# Fitting an antibody Fv to the helical face of an HPt domain

A helical surface that mixes hydrocarbon with charge poses two chemical problems at once. A binder must cover exposed leucine, methionine and tyrosine side chains, while finding partners for the neighbouring arginine, lysine and glutamate that it partly removes from water. The site considered here belonged to an HPt domain-containing protein from Bermanella.

Target sequence, possibly one domain of the protein: MSDWPSQLPGLDINQALTQLGGKKNLYLRLMGMFMDGHAQDAEHIRAAANNQDWTSVYEINHALKGVTGNIAATDLYQLCVALDAKLKQENHDVAEELDQMPGAMAQLLESVETVKNLPAE

Starting Fv: VH: EVQLVESGGGLVQPGGSLRLSCAASGFTFDSYYMHWVRQAPGKGLEWVASISLLLDKTYYADSVKGRFTISADTSKNTAYLQMNSLRAEDTAVYYCARDSGEYGPFEPGPMAYWGQGTLVTVSS VL: DIQMTQSPSSLSASVGDRVTITCRASQDIFNRLAWYQQKPGKAPKLLIYSATTLQSGVPSRFSGSRSGTDFTLTISSLQPEDFATYYCQQLWFDDTPTTFGQGTKVEIK

All structures and binding effects described here were predicted by computation, and none was measured. Numbering runs sequentially along each chain. Binder residues carry HC (heavy chain) or LC (light chain), and unprefixed residues belong to the target. Each candidate was made from, and compared with, the baseline, meaning the best design up to that point.

## HC E107->V / LC F30->W

The first candidate was predicted to be strongly deleterious. HC E107, in CDR-H3, had hydrogen-bonded to H62, which a valine side chain cannot do. LC F30, in CDR-L1, had rested against Y58, where tryptophan would need more room. No reliable binding pose emerged, so the new contacts were unknown, and the starting design remained the baseline.

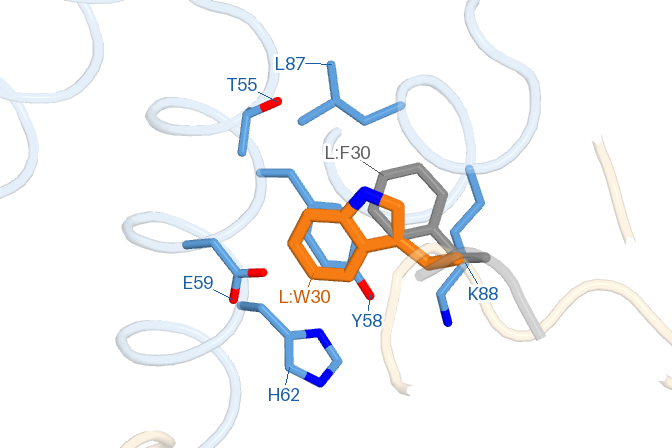
LC F30->W laid onto the baseline pose near Y58, L87 and K88, with the old side chain gray, the new one orange and target residues blue. Dashes in these pictures mark polar contacts in a single prediction; the text goes by what most predictions agree on, which may be fewer bonds.

## HC D30->T / HC L54->F / HC L55->S

These changes were also predicted to be highly deleterious. HC D30, in CDR-H1, had formed a salt bridge with R29. In CDR-H2, HC L54 had covered R29, L30 and M33, and HC L55 had met L30 and N70. The model could not place the variant with confidence, perhaps because it lost a charge while reshaping both hydrophobic contacts.

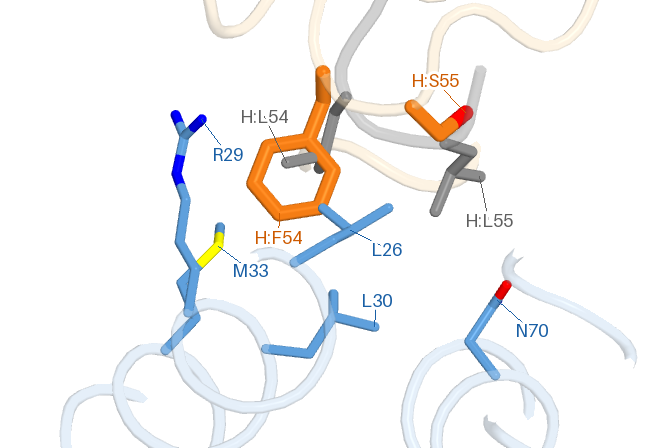
HC L54->F and HC L55->S beside L26, R29, L30, M33 and N70.

## HC L54->N / LC R32->G

A large deleterious effect was predicted for this pair. Asparagine put a polar amide in the position that had faced L30 and M33, while glycine removed the CDR-L1 arginine that had paired with E59. Either loss could explain why no dependable pose was found.

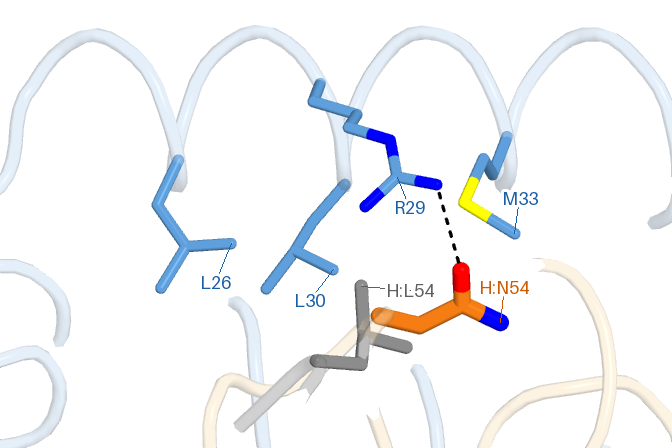
HC L54->N with L26, R29, L30 and M33.

## LC F30->H / LC F93->W / LC D94->E

This light-chain candidate was predicted to be severely deleterious. Histidine offered Y58 a smaller, more polar ring. In CDR-L3, LC F93 had lain against K88, and LC D94 had formed a salt bridge with that lysine despite the like charge of D84 nearby. Both replacements kept their chemical class but added size, which may have caused crowding, although the pose was too uncertain to tell.

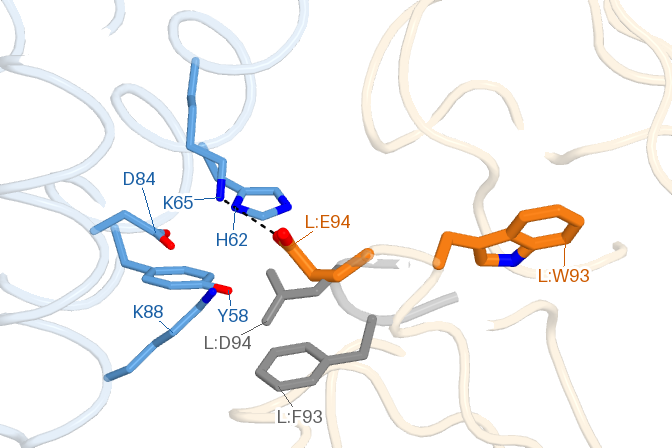
LC D94->E and LC F93->W near H62, K65, D84 and K88.

## HC L54->A / LC D94->S

Shortening these side chains was predicted to be strongly deleterious, and gave no credible pose. Alanine would cover little of R29, L30 and M33. Serine would relieve any repulsion from D84, but at the price of the salt bridge with K88.

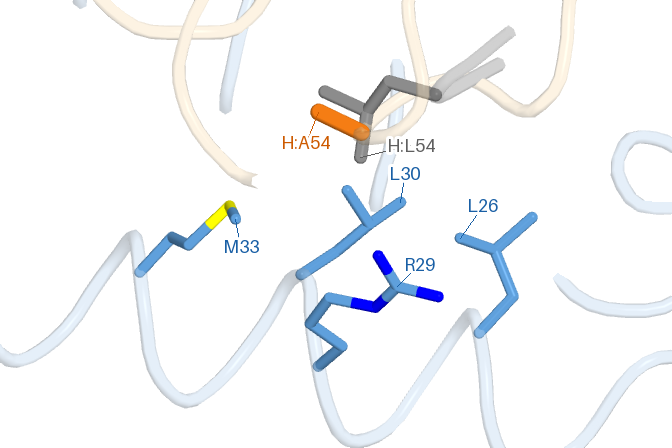
HC L54->A facing L26, R29, L30 and M33.

## HC D56->E / HC E107->G / LC F30->Y

The prediction for this combination was markedly deleterious. Glutamate lengthened the CDR-H2 acid that had paired with K23, and tyrosine added a hydroxyl to the ring against Y58. Glycine removed the hydrogen bond to H62 and may have loosened CDR-H3. The binding geometry was unresolved, and the baseline again stood.

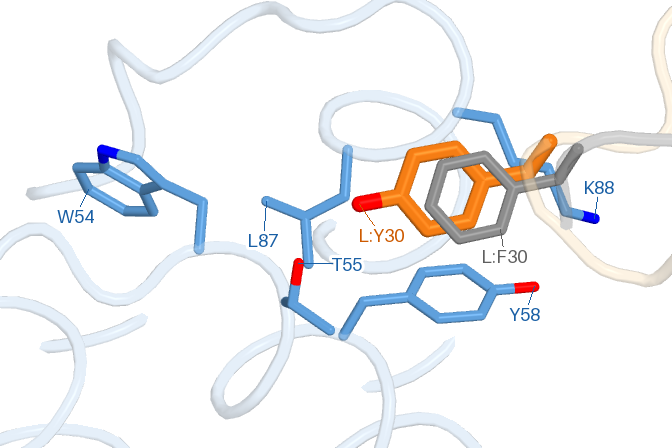
LC F30->Y among W54, T55, Y58, L87 and K88.

## HC M34->A / HC E107->Y / LC F30->Y

This candidate was predicted to be strongly beneficial and became the baseline. HC Y107 exchanged the glutamate's hydrogen bond to H62 for packing against H62 and G66, plus a hydrogen bond to the G66 backbone. Glycine leaves a helix backbone exposed, which plausibly suited a flat ring with a polar tip. LC Y30 kept Y58 and also reached K88. Elsewhere, LC R32 gained a hydrogen bond to H62, and framework residue LC R66 a salt bridge with E90.

HC position 34, in CDR-H1, made no persistent target contact before or after. No single change could be credited, and LC F30->Y had also appeared in the preceding, deleterious candidate.

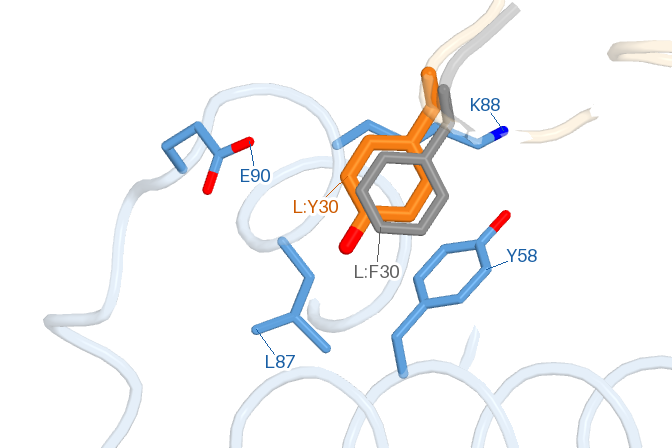
LC F30->Y next to Y58, L87, K88 and E90.

## HC F106->Y / HC Y107->T

Together, these CDR-H3 changes were predicted to be highly deleterious. HC F106 had nestled among L30, G66, V67 and N70. In the altered pose, HC Y106 lay against M33, H38 and V67, while HC T107 hydrogen-bonded to N70 and no longer covered H62 and G66. The largely nonpolar patch around the phenylalanine may have been a poor setting for a hydroxyl.

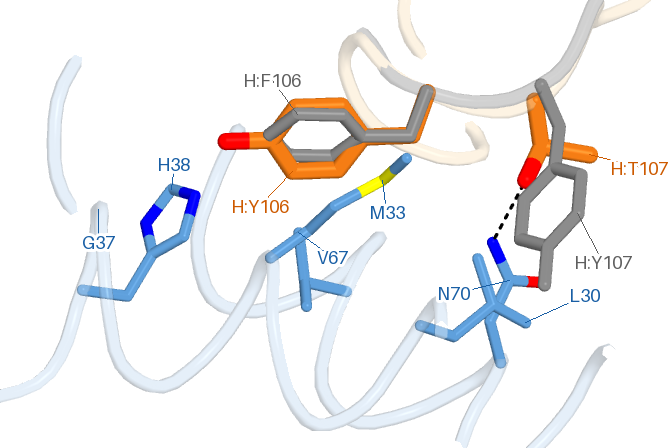
HC F106->Y and HC Y107->T, with the old binder laid onto the new pose, near L30, M33, H38, V67 and N70.

## HC F106->Y / HC Y107->I / LC Y30->G

Here the predicted effect was deleterious, though less severely so. The pose again shifted, with HC Y106 against M33, H38 and V67 and hydrogen-bonded to H38. HC I107 left H62 and G66 for L30, and LC G30, lacking a ring for Y58 and K88, only grazed T18 through G21. The new contacts apparently did not repay those lost.

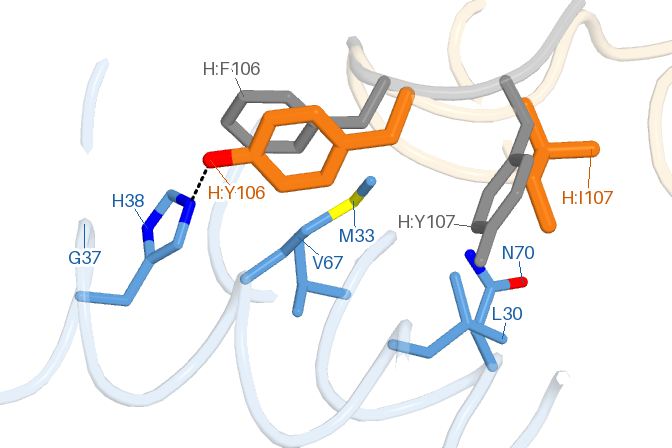
HC F106->Y and HC Y107->I, with the old binder laid onto the new pose, beside L30, M33, H38, V67 and N70.

## HC L55->Q / LC Y30->I / LC R32->M

This set was predicted to be strongly deleterious and could not be positioned reliably. HC L55 had only brushed L30 and N70 in this baseline, so the light-chain losses may have mattered more. Isoleucine removed the ring against Y58 and K88. Methionine might mimic arginine's packing on Y58, but not its salt bridge with E59 or its hydrogen bond to H62.

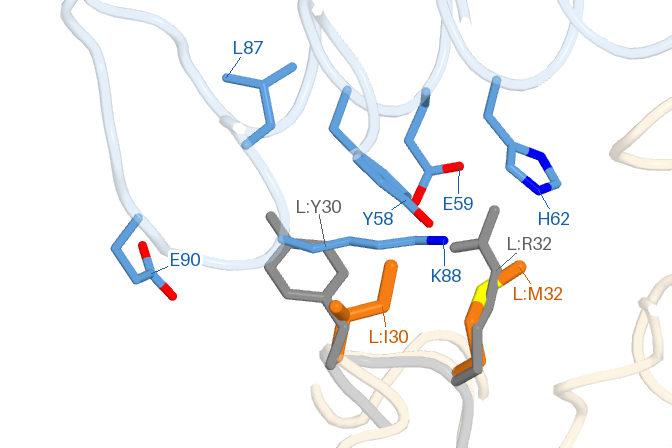
LC Y30->I and LC R32->M laid onto the baseline pose around Y58, E59, H62 and K88.

## HC L55->I / HC Y107->V

Introducing two β-branched residues was predicted to be severely deleterious, with no trustworthy pose. Isoleucine reshaped a marginal contact with L30 and N70. Valine was probably the greater disturbance, having neither the ring that covered H62 and G66 nor a group to hydrogen-bond with the backbone.

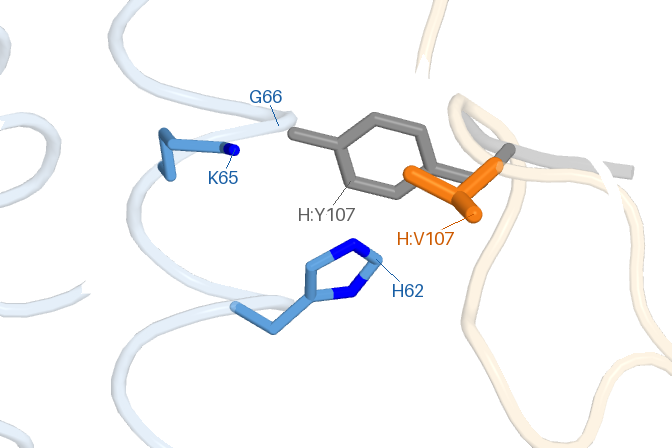
HC Y107->V laid onto the baseline pose by H62, K65 and G66.

## HC Y103->N / HC F106->Y / LC D94->L

A strongly deleterious outcome was predicted for these changes. In a rearranged pose, HC position 103, in CDR-H3, traded a faint contact with E59 for faint ones with G66 and N70. HC Y106 kept L30 and V67, lost G66 and N70, and packed against M33 and H38, hydrogen-bonding to H38 and the backbone of M33 and F34. LC L94 met M33 instead of pairing with K88. Extra hydrogen bonds thus did not ensure a better design.

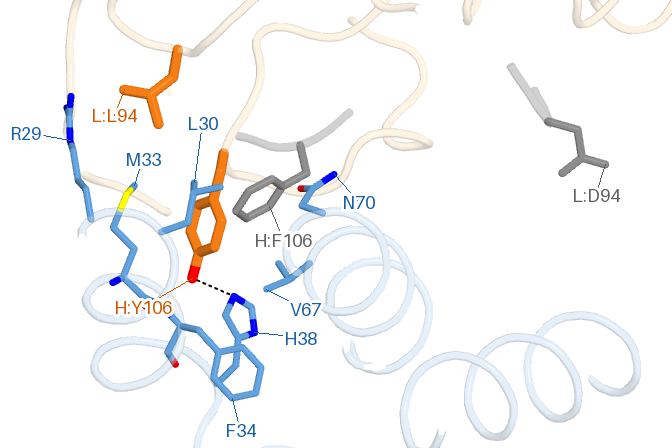
HC F106->Y and LC D94->L near L30, M33, F34, H38 and V67.

## HC F29->L / HC E102->K

The pair was predicted to be beneficial and was carried forward as the baseline. Neither original residue had touched the target consistently, nor did HC L29 in CDR-H1. HC K102, in CDR-H3, now packed against E59. Reversing the charge near that glutamate may have eased repulsion, although no salt bridge was seen and the change was not tested alone.

HC Y103 gained a hydrogen bond to E59 and packing on H62, and HC L55 settled against L30. Meanwhile, HC L54 lost L30 and M33, and LC N31 lost its hydrogen bond to E59.

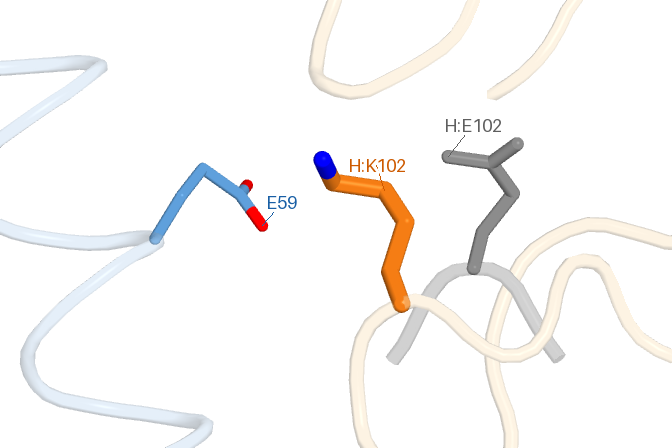
HC E102->K beside E59.

## HC L54->M / LC Y30->L / LC R32->W

This candidate was predicted to be highly deleterious and yielded no convincing pose. Methionine put a more flexible chain where HC L54 now met L26 and R29. Leucine removed the ring spanning Y58, L87 and K88, and tryptophan, though able in principle to pack on Y58, could not replace the salt bridge with E59.

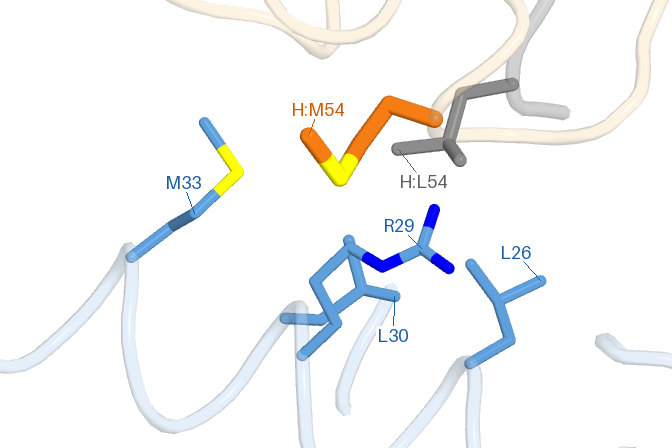
HC L54->M with L26, R29, L30 and M33.

## HC L55->F / LC Y30->L / LC S50->E

The three changes were predicted to be markedly deleterious, leaving the pose undetermined. Phenylalanine added bulk against L30 and N70, and leucine again displaced the tyrosine on Y58, L87 and K88. LC S50, in CDR-L2, had hydrogen-bonded to E59, which a glutamate would probably repel.

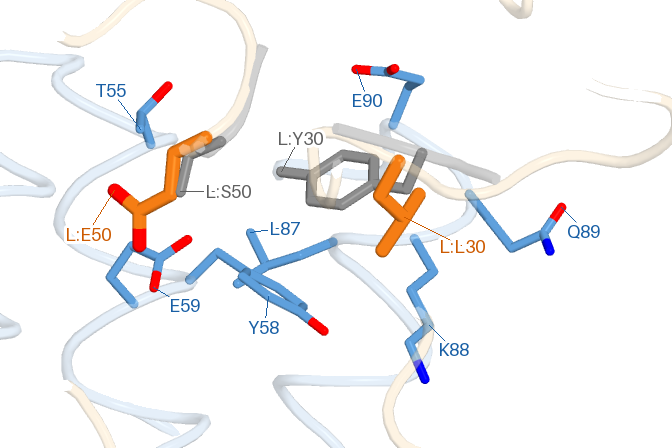
LC Y30->L and LC S50->E laid onto the baseline pose near Y58, E59, L87 and K88.

## HC Y103->R / HC F106->Y / LC Y30->N

For this combination, the prediction was strongly deleterious, with no secure pose. Arginine could complement E59, but it replaced a tyrosine that had hydrogen-bonded there and covered E59, H62 and A63. The hydroxyl returned to HC position 106, where phenylalanine had met L30, M33, G66, V67 and N70, and asparagine offered little surface to Y58, L87 and K88.

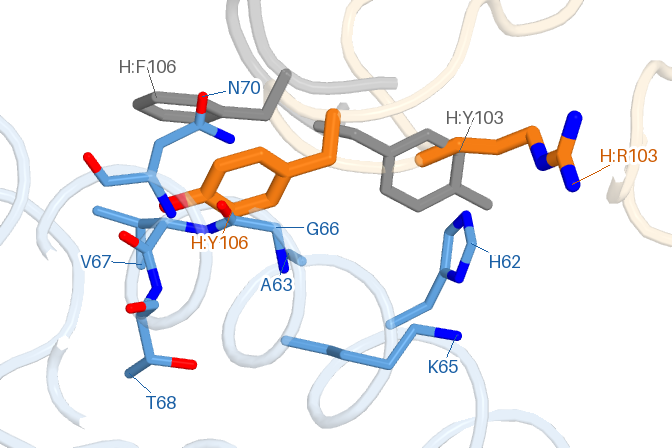
HC F106->Y and HC Y103->R laid onto the baseline pose around H62, A63, G66, V67 and N70.

## The resulting design and the demands of the site

The best design carried HC F29->L / HC M34->A / HC E102->K / HC E107->Y / LC F30->Y. Together these were predicted to be strongly beneficial relative to the start, with a confidently modelled interface.

Final Fv: VH: EVQLVESGGGLVQPGGSLRLSCAASGFTLDSYYAHWVRQAPGKGLEWVASISLLLDKTYYADSVKGRFTISADTSKNTAYLQMNSLRAEDTAVYYCARDSGKYGPFYPGPMAYWGQGTLVTVSS VL: DIQMTQSPSSLSASVGDRVTITCRASQDIYNRLAWYQQKPGKAPKLLIYSATTLQSGVPSRFSGSRSGTDFTLTISSLQPEDFATYYCQQLWFDDTPTTFGQGTKVEIK

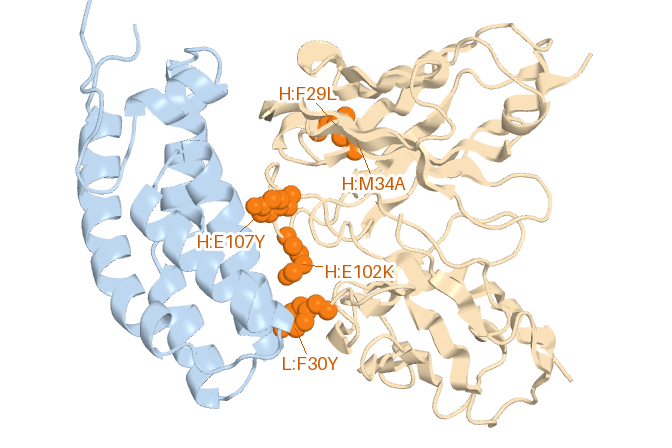
The whole final complex, with the target pale blue, the binder pale orange and side chains differing from the start as orange spheres.

Because changes always came in groups, preferences at individual positions remained inferences. The predictions favored aromatic rings along the helices: HC F106 on the patch around L30, M33 and V67, HC Y107 over H62, K65 and G66, HC Y103 across E59, H62 and A63, and LC Y30 on Y58, L87 and K88. HC L54 and HC L55 supplied medium-sized aliphatic contacts beside them.

Complementary polar groups completed the favored interface. E59 was met by LC R32, LC S50, HC Y103 and HC K102, while HC D30 paired with R29, LC D94 with K88 and LC R66 with E90. The predictions argued against a hydroxyl at HC 106, small or branched residues at HC 107, nonaromatic residues at LC 30, replacement of either CDR-H2 leucine, removal of the salt bridges, and added negative charge near E59.